# Designing an antibody Fv against GroES

The target was the co-chaperonin GroES.

Target sequence: MKLRPLHDRVVIRRSEEETKTAGGIVLPGSAAEKPNRGEVVAVGTGRVLDNGEVRALAVKVGDKVVFGPYSGSNTVKVDGEDLLVMSENEILAVVEA

Starting Fv, with VH and VL each numbered sequentially: VH: QVQLVQSGAEVKKPGSSVKVSCKASGGSIRNFPISWVRQAPGQGLEWMGWINAFNGGRNYAQKFQGRVIITADESSNTAYMELNSLKSEDTAVYYCAKVGNDESSGNPFDYGVGLDIWGQGTMVTVSS VL: DIVLTQTPLSLPVSLGDQASISCRSSQSYVDQFGYEQLHWYLQKPGQSPKLLIYKASNRFSGVPDRFSGSGSGTDFTLKISRVEAEDLGVYFCSQEGYRGIFTFGAGTKLELK

The two are predicted to dock like this:
């Protein structure tokens, strides 16, 4: 199954980051909270402007992004993997190498 | 300046429900998430959940999952916290608080400043 | 399960003393930009909590410079360089975690000897 986001929506695969306990023990990725970072795996066709024209989104597939903790994103399970669907305007930045 | 004004104190019987209101002024509740925190008499602070009226997002503390319902009404600029199946240990002051954003970033979704504005609190007493 | 342990739970002082309060978290957490999401609040008697320090070391607007926060990872400290009467009350550390989950320490009561 594949998600095709509509309009200004973006599909994100969250990054996995390690967390440490007070004793310095590294928690496994499956046991740890996932960060508010991820990689864009699909983008919508763009934002439809008042004049009917479509503005391309500022992010593209492959971009590594950061987003906020209070997003209204929906988690959708696709082939056993949880993905996020959110509006472009809830993405704060693209991480550049 | 944003201000949060809560509904008045309530006395409830065990097994009943309470719904506390939190009315914002000086800013729209679409502009910031509202978080709910309670404090039993002589005790510390306990987070209950939040709502973000802008995007419809919400999250509840696991302890309250299934008993708490947090909502927002944009037309009245008011957030609500409803706690069901009340027990005597639910006797507490219930606070609503604004989730702060870091205005220095220029992005209204750049939170992480903590709870910067608090309501006055609502005492809920659960007794037979 | 994140637990914040504050020490001491009660801190008797004289006005003008330096005060130091410790907060240890059971797990580290940084936000999406790499900043510590550890905050400090003061609750004066009969009042709502008020934000003092955010992201470990940043003073909130209107907070006097006698308050300072420090620390990283799992160990954090709040210091008051010269305690004034208006500083008395209960201090809470708090971690603003993933998905906006807040955890609070048990509190430290700053009180006169």
């Amino acid at each position: 199954m594949k998600l095709r986001p509509l309009h200004d929506r973006v599909v994100i695969r969250r990054s996995e980051e390690e967390t440490k306990t007070a004793g310095g023990i590294v928690l496994p990725g499956s046991a740890a909270e996932k960060p508010n970072r991820g990689e864009v795996v699909a983008v919508g066709t763009g934002r439809v402007l008042d004049n009917g024209e479509v503005r391309a989104l500022a992010v593209k597939v492959g971009d590594k992004v950061v987003f906020g903790p209070y997003s209204g994103s929906n988690t959708v399970k696709v082939d056993g993997e949880d993905l996020l669907v959110m509006s472009e305007n809830e993405i704060l930045a693209v991480v550049e190498a | 300046q944003v201000q949060l004004v809560q509904s008045g104190a309530e006395v409830k019987k065990p097994g009943s429900s309470v719904k506390v209101s939190c009315k914002a002024s000086g800013g729209s509740i679409r502009n910031f998430p509202i978080s709910w925190v309670r404090q039993a008499p002589g005790q510390g602070l306990e987070w209950m959940g939040w709502i973000n009226a802008f995007n419809g997002g919400r999250n509840y503390a696991q302890k309250f999952q299934g008993r708490v319902i947090i909502t927002a009404d944009e037309s009245s600029n008011t957030a609500y916290m409803e706690l069901n199946s009340l027990k005597s240990e639910d006797t507490a002051v219930y606070y609503c608080a604004k989730v702060g954003n870091d205005e220095s970033s220029g992005n209204p979704f750049d939170y992480g400043v903590g709870l910067d504005i608090w309501g006055q609190g609502t005492m809920v007493t659960v007794s037979s | 399960d994140i637990v914040l342990t504050q020490t001491p739970l009660s801190l008797p002082v004289s006005l003008g003393d330096q005060a130091s309060i410790s907060c240890r978290s059971s797990q580290s957490y940084v936000d999406q930009f790499g900043y510590e999401q550890l905050h400090w609040y003061l609750q004066k008697p009969g009042q709502s909590p008020k934000l003092l320090i955010y992201k470990a070391s940043n003073r909130f607007s209107g907070v006097p410079d006698r308050f300072s926060g420090s620390g990283s990872g799992t160990d954090f400290t709040l210091k008051i360089s010269r305690v004034e009467a208006e500083d008395l009350g209960v201090y809470f550390c708090s971690q603003e975690g993933y998905r906006g989950i807040f955890t609070f320490g048990a509190g430290t009561k700053l009180e006169l000897k």

Every structure and outcome below came from computation, and none was measured in a laboratory.

## Step 1: VL F102Y

The mutation F102Y, in CDR-L3, scored level with the starting design, which remained the reference, the best design so far. Phenylalanine had only grazed the target's Y70. Tyrosine hydrogen-bonded to it, but the extra bond brought no evident gain.

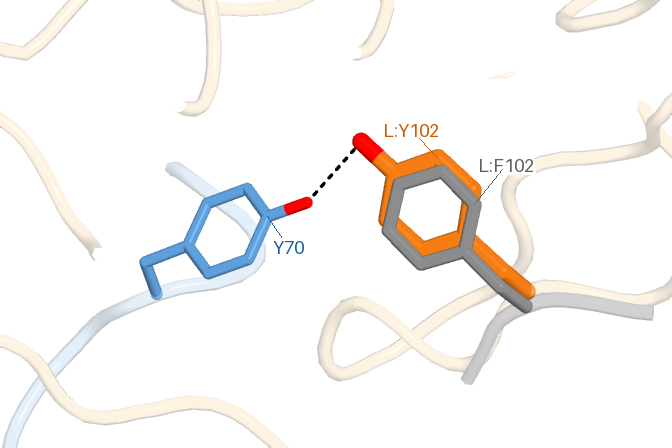
VL F102Y beside target Y70, with the old side chain gray, the new one orange and the target blue. Each close-up shows one of several predicted models, with close polar atoms joined by dashes; the text counts only contacts that most of the models share.

## Step 2: VH Y111P and VL G100L

Together, VH Y111P and VL G100L scored below the reference. VH Y111, in CDR-H3, had packed against target Y70, while VL G100, in CDR-L3, had brushed P69 and Y70. The variant could not be placed reliably. Either the lost ring or the added bulk might have been responsible.

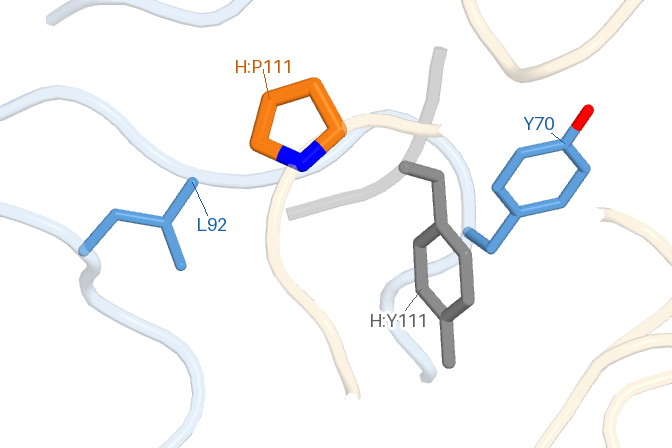
VH Y111P with target Y70 and L92, the variant overlaid on the reference pose.

## Step 3: VL E96Y

VL E96Y, in CDR-L3, was predicted to bind worse. The glutamate had hydrogen-bonded to target Y70, and with tyrosine the binding arrangement became uncertain. A carboxylate is a good acceptor for a tyrosine hydroxyl, and a bulky ring probably could not take its place.

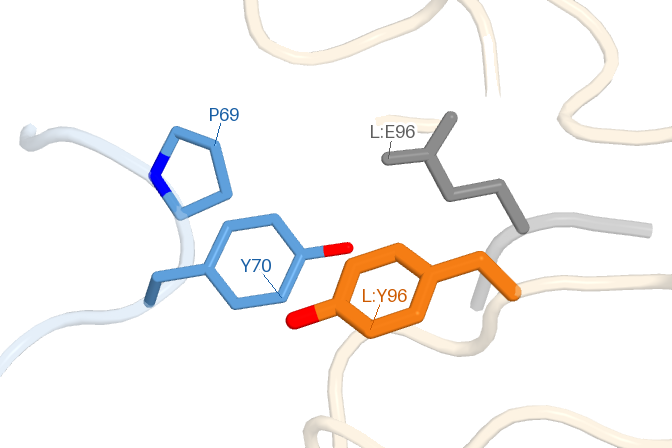
VL E96Y near target P69 and Y70.

## Step 4: VL S28P and G100R

The pair VL S28P and G100R scored below the reference and yielded no dependable model of the complex. S28, in CDR-L1, had hydrogen-bonded to the backbone of target K20. Proline lacks both serine's hydroxyl and a backbone NH, while arginine may have crowded target P69 and Y70. The two effects could not be separated.

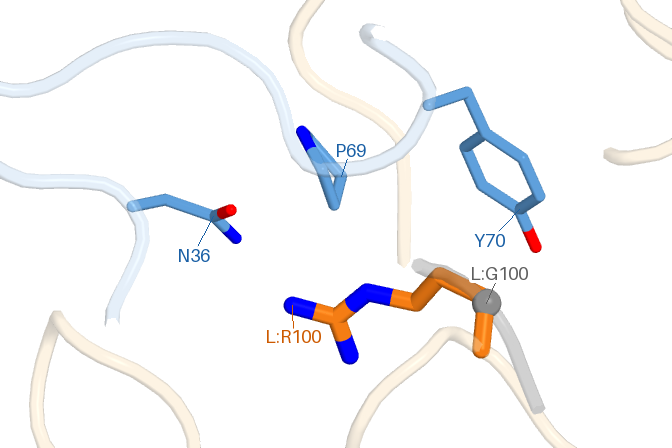
VL G100R near target N36, P69 and Y70.

## Step 5: VL I101N

VL I101N, in CDR-L3, was predicted to bind better and became the reference. Isoleucine had made no consistent target contact, and asparagine merely grazed E33. However, VL I2 and Y29 now packed against target E33, and VL Q27 hydrogen-bonded to its backbone. The benefit may have been indirect, with the polar residue letting nearby loops settle against the target.

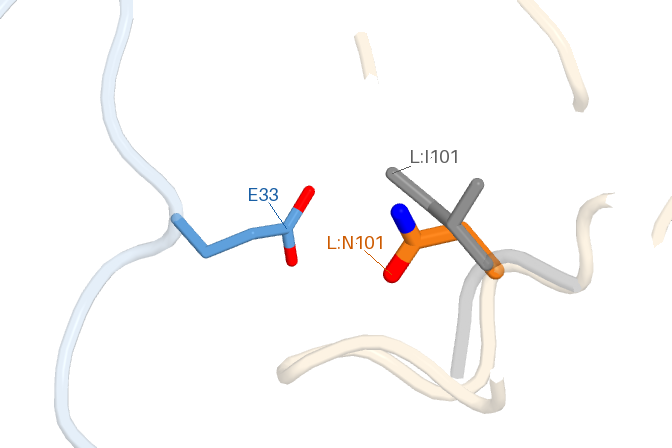
VL I101N beside target E33.

## Step 6: VL Y98F

With VL Y98F, in CDR-L3, the design scored below the reference. Tyrosine had packed against target R14, E33 and K34, and its backbone had hydrogen-bonded to E33 and N36. Phenylalanine packed against E33 and P35 and kept only the N36 bond. The Fv shifted, gaining some contacts and losing others. A wholly nonpolar ring seemed ill suited to this charged patch.

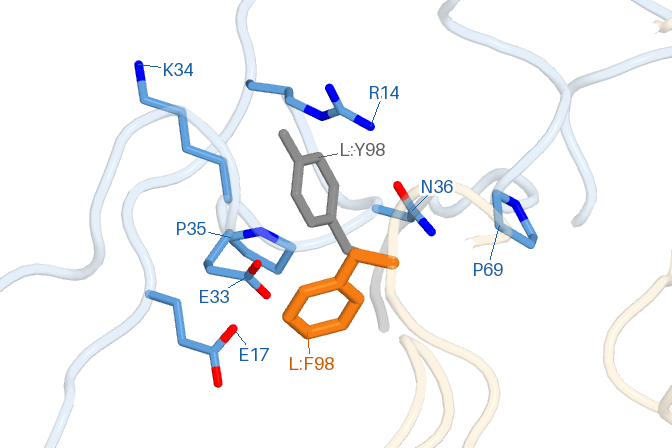
VL Y98F among target R14, E33, K34, P35 and N36.

## Step 7: VH F54L and VL R99Q

Combining VH F54L with VL R99Q gave worse predicted binding. Neither residue at VH 54, in CDR-H2, held a steady contact. VL R99, in CDR-L3, had hydrogen-bonded to target S71 and to the backbones of P69 and S71, whereas glutamine made only glancing contacts. The E33 contacts from step 5 also disappeared. These losses pointed toward R99Q without isolating it.

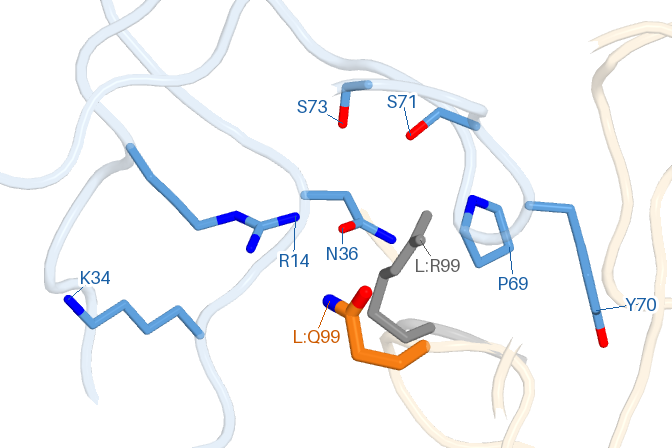
VL R99Q near target R14, K34, N36, P69 and S71.

## Step 8: VL G100M

On its own, VL G100M scored far below the reference, and the Fv had no reliable placement. Glycine had lain lightly against target P69 and Y70. All three larger residues tried here accompanied a decline, suggesting that the site lacked room for them or needed glycine's backbone flexibility.

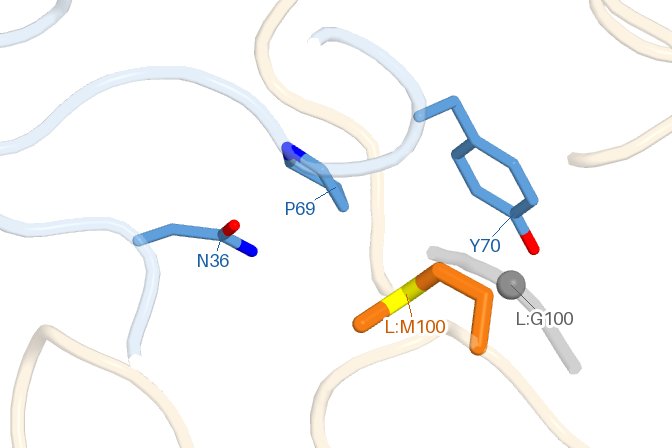
VL G100M near target N36, P69 and Y70.

## Step 9: VL R99G

VL R99G was predicted to bind worse. Glycine only skimmed target P69, giving up arginine's hydrogen bonds to P69 and S71, and contacts elsewhere rearranged. As in step 7, arginine's long reach and multiple hydrogen-bond donors appeared hard to replace.

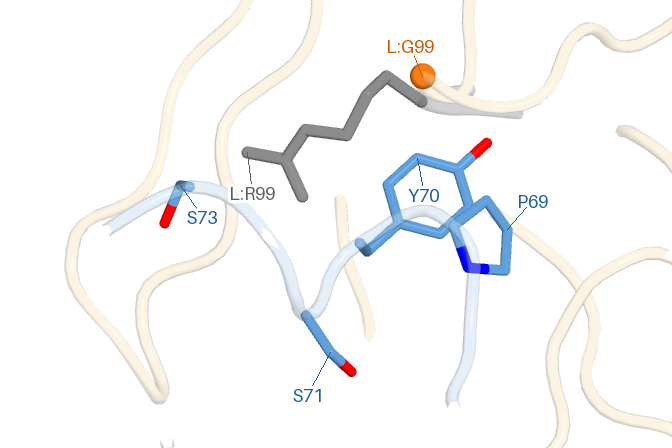
VL R99G near target P69, Y70, S71 and S73.

## Step 10: VL Y98Q

VL Y98Q scored above the reference and replaced it. Glutamine gave up tyrosine's packing and the bond to target E33, but hydrogen-bonded to the K34 backbone and kept the backbone bond to N36. The Fv shifted: VH F54 now packed against target S87 and E90, and VH N55 bonded to N74 through its backbone, while a few other contacts lapsed. Set beside Y98F, this suggested that polarity mattered more here than a ring.

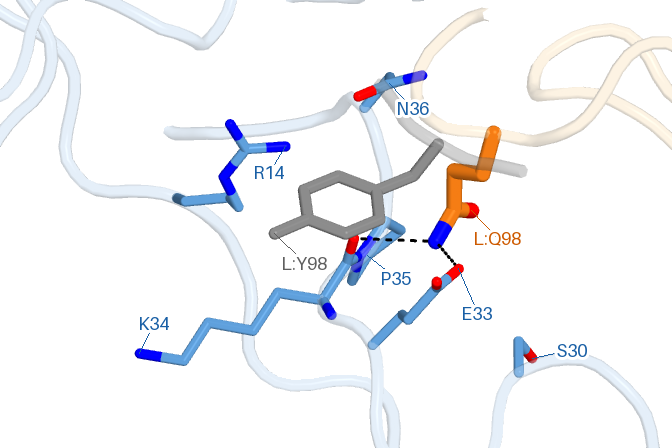
VL Y98Q among target R14, E33, K34, P35 and N36.

## Step 11: VL F102L

Predicted binding was worse with VL F102L. Leucine lost phenylalanine's light touch on target Y70, and the VH F54 and N55 contacts gained in step 10 vanished, although CDR-L1 bonded to target K20 and A22. Since tyrosine had been tolerated, an aromatic ring here may have helped position the Fv.

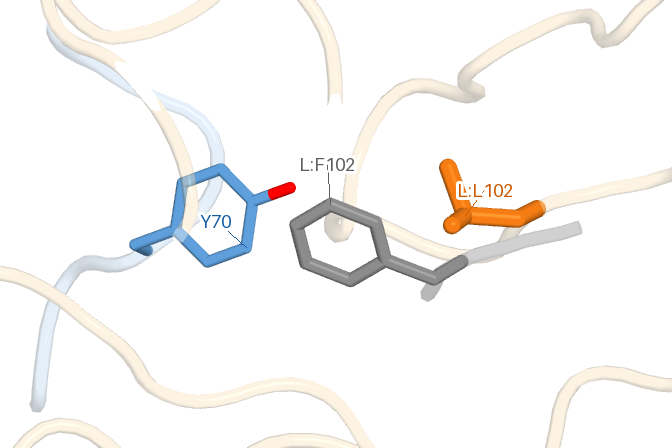
VL F102L near target Y70.

## Step 12: VL Q32E and Q98Y

VL Q32E with the reversion VL Q98Y scored about the same as the reference and was not kept. Q32, in CDR-L1, had packed against target N36 and V66 and bonded to the F67 backbone. Glutamate traded that bond for bonds to N36 and R37, including a salt bridge with R37. Tyrosine at 98 restored packing but lost the K34 bond. A gain at one site may have offset a loss at the other.

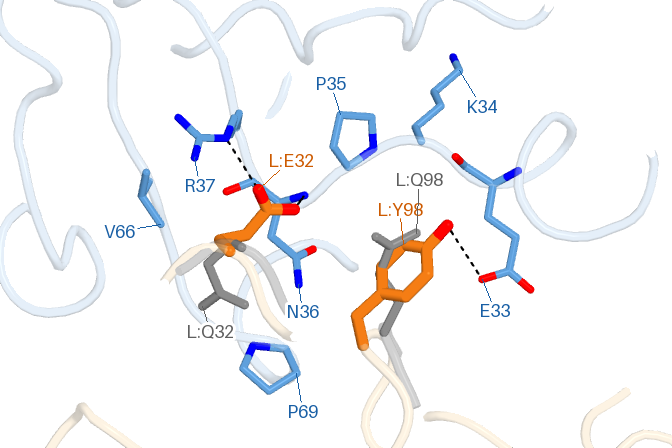
VL Q32E and Q98Y near target E33 to R37, V66 and P69.

## Step 13: VH G57S and VL Q32N

VH G57S and VL Q32N together were predicted to bind better, and both were carried forward. In CDR-H2, glycine had grazed target S73, whereas serine hydrogen-bonded to it and to the Y70 backbone. VL N32 exchanged glutamine's F67 bond for bonds to target R37 and the N36 backbone, still packing against V66. Neighboring VL F33 gained contact with target A93. Both small polar residues found partners, so neither could be credited alone.

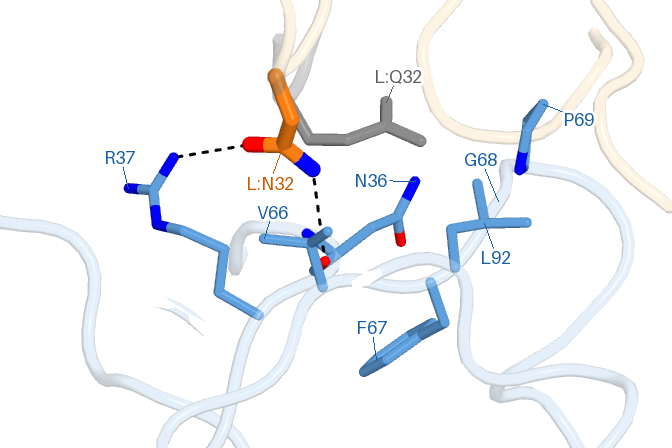
VL Q32N near target N36, R37, V66 and F67.

## Step 14: VH F54I

VH F54I scored below the reference. Phenylalanine had packed against target S87 and E90, but isoleucine made no lasting contact, probably because its shorter, branched side chain could not reach. The bonds from VH S57 to the Y70 backbone and from VL Q98 to the K34 backbone were lost too.

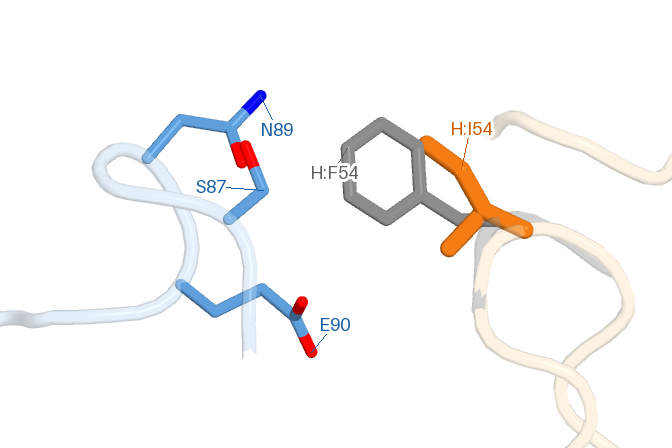
VH F54I near target S87, N89 and E90.

## Step 15: VH P33D and N107S

The mutations VH P33D and N107S scored far below the reference, leaving the Fv's position unresolved. P33, in CDR-H1, had packed against target Y70, while N107, in CDR-H3, had only brushed L92. Putting a charge against the Y70 ring was the likelier cause, though it was not tested alone.

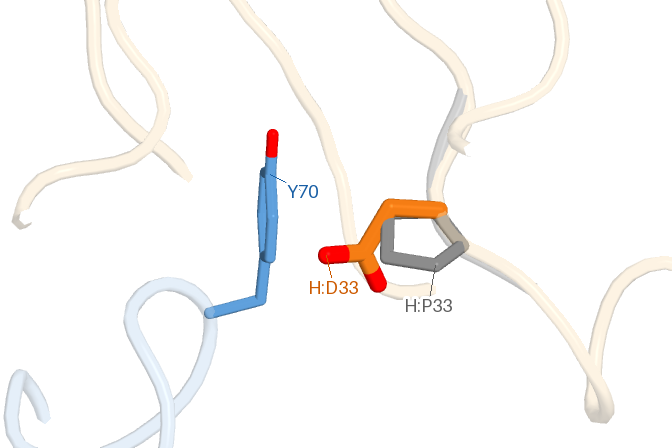
VH P33D with target Y70, the variant overlaid on the reference pose.

## Step 16: VH P33Q and V99F

VH P33Q with VH V99F was predicted to bind far worse, and no trustworthy arrangement emerged. Both P33 and V99, in CDR-H3, had packed against target Y70. Added polarity at one position, added bulk at the other, or both may have spoiled a snug fit.

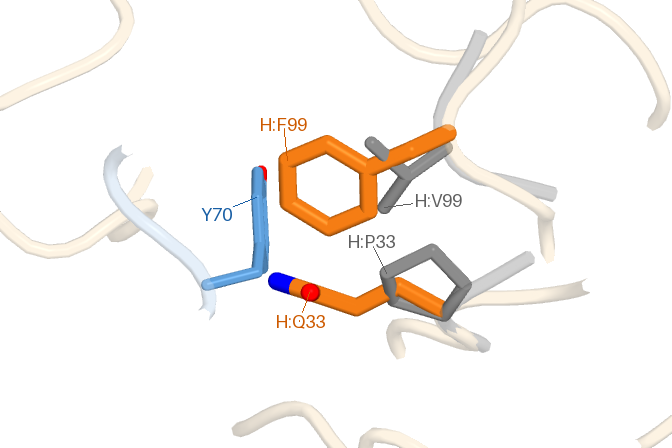
VH P33Q and V99F with target Y70, the variant overlaid on the reference pose.

## Step 17: VH Y111F

VH Y111F scored above the reference and was kept. Both rings packed against target Y70, so the contacts did not explain the gain. Phenylalanine may have avoided the cost of burying an unpaired hydroxyl.

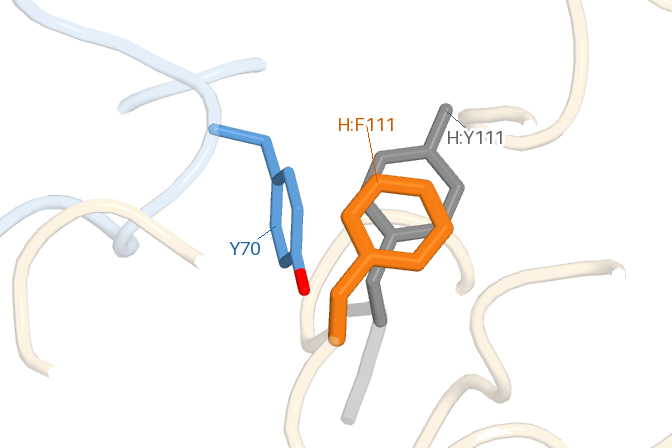
VH Y111F beside target Y70.

## The resulting design

The best design carried VH G57S and Y111F with VL Q32N, Y98Q and I101N. It scored far above the start, with a confidently predicted interface.

Final sequence: VH: QVQLVQSGAEVKKPGSSVKVSCKASGGSIRNFPISWVRQAPGQGLEWMGWINAFNGSRNYAQKFQGRVIITADESSNTAYMELNSLKSEDTAVYYCAKVGNDESSGNPFDFGVGLDIWGQGTMVTVSS VL: DIVLTQTPLSLPVSLGDQASISCRSSQSYVDNFGYEQLHWYLQKPGQSPKLLIYKASNRFSGVPDRFSGSGSGTDFTLKISRVEAEDLGVYFCSQEGQRGNFTFGAGTKLELK

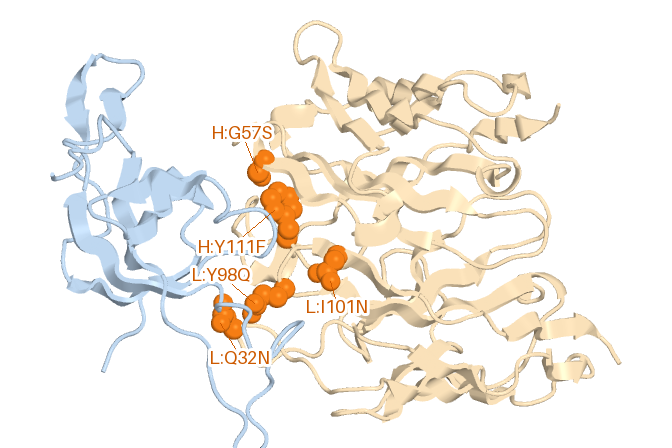
The final complex, with GroES pale blue, the Fv pale orange and the mutated side chains as orange spheres.

## What the predictions favored

The interface centered on target Y70. The predictions favored nonpolar packing around it from VH P33, W50, V99 and F111, with hydrogen bonds from VL E96 and, to its backbone, from VH N52 and N55. Nearby, they favored glycine at VL 100 and an aromatic ring at VL 102.

Target E33 to R37 suited polar partners: VL N32, Q98 and R99, with N101 apparently helping indirectly. In the final model, R99 bonded to K34 and N36 despite lying near the like-charged R14. VH S57 was favored only in combination with VL N32, and its bonds were not evident in that model. Aromatic rings supplied further packing: VH F54 against target S87 and E90, VH F109 against N89, and VL F33 against V66, L92 and A93.

The predictions argued against bulk at VL 96 or 100, shortening VL R99, phenylalanine at VL 98, and aliphatic replacements at VH 54 or VL 102. Polar residues at VH 33 also looked unfavorable, though they were tried only alongside other mutations.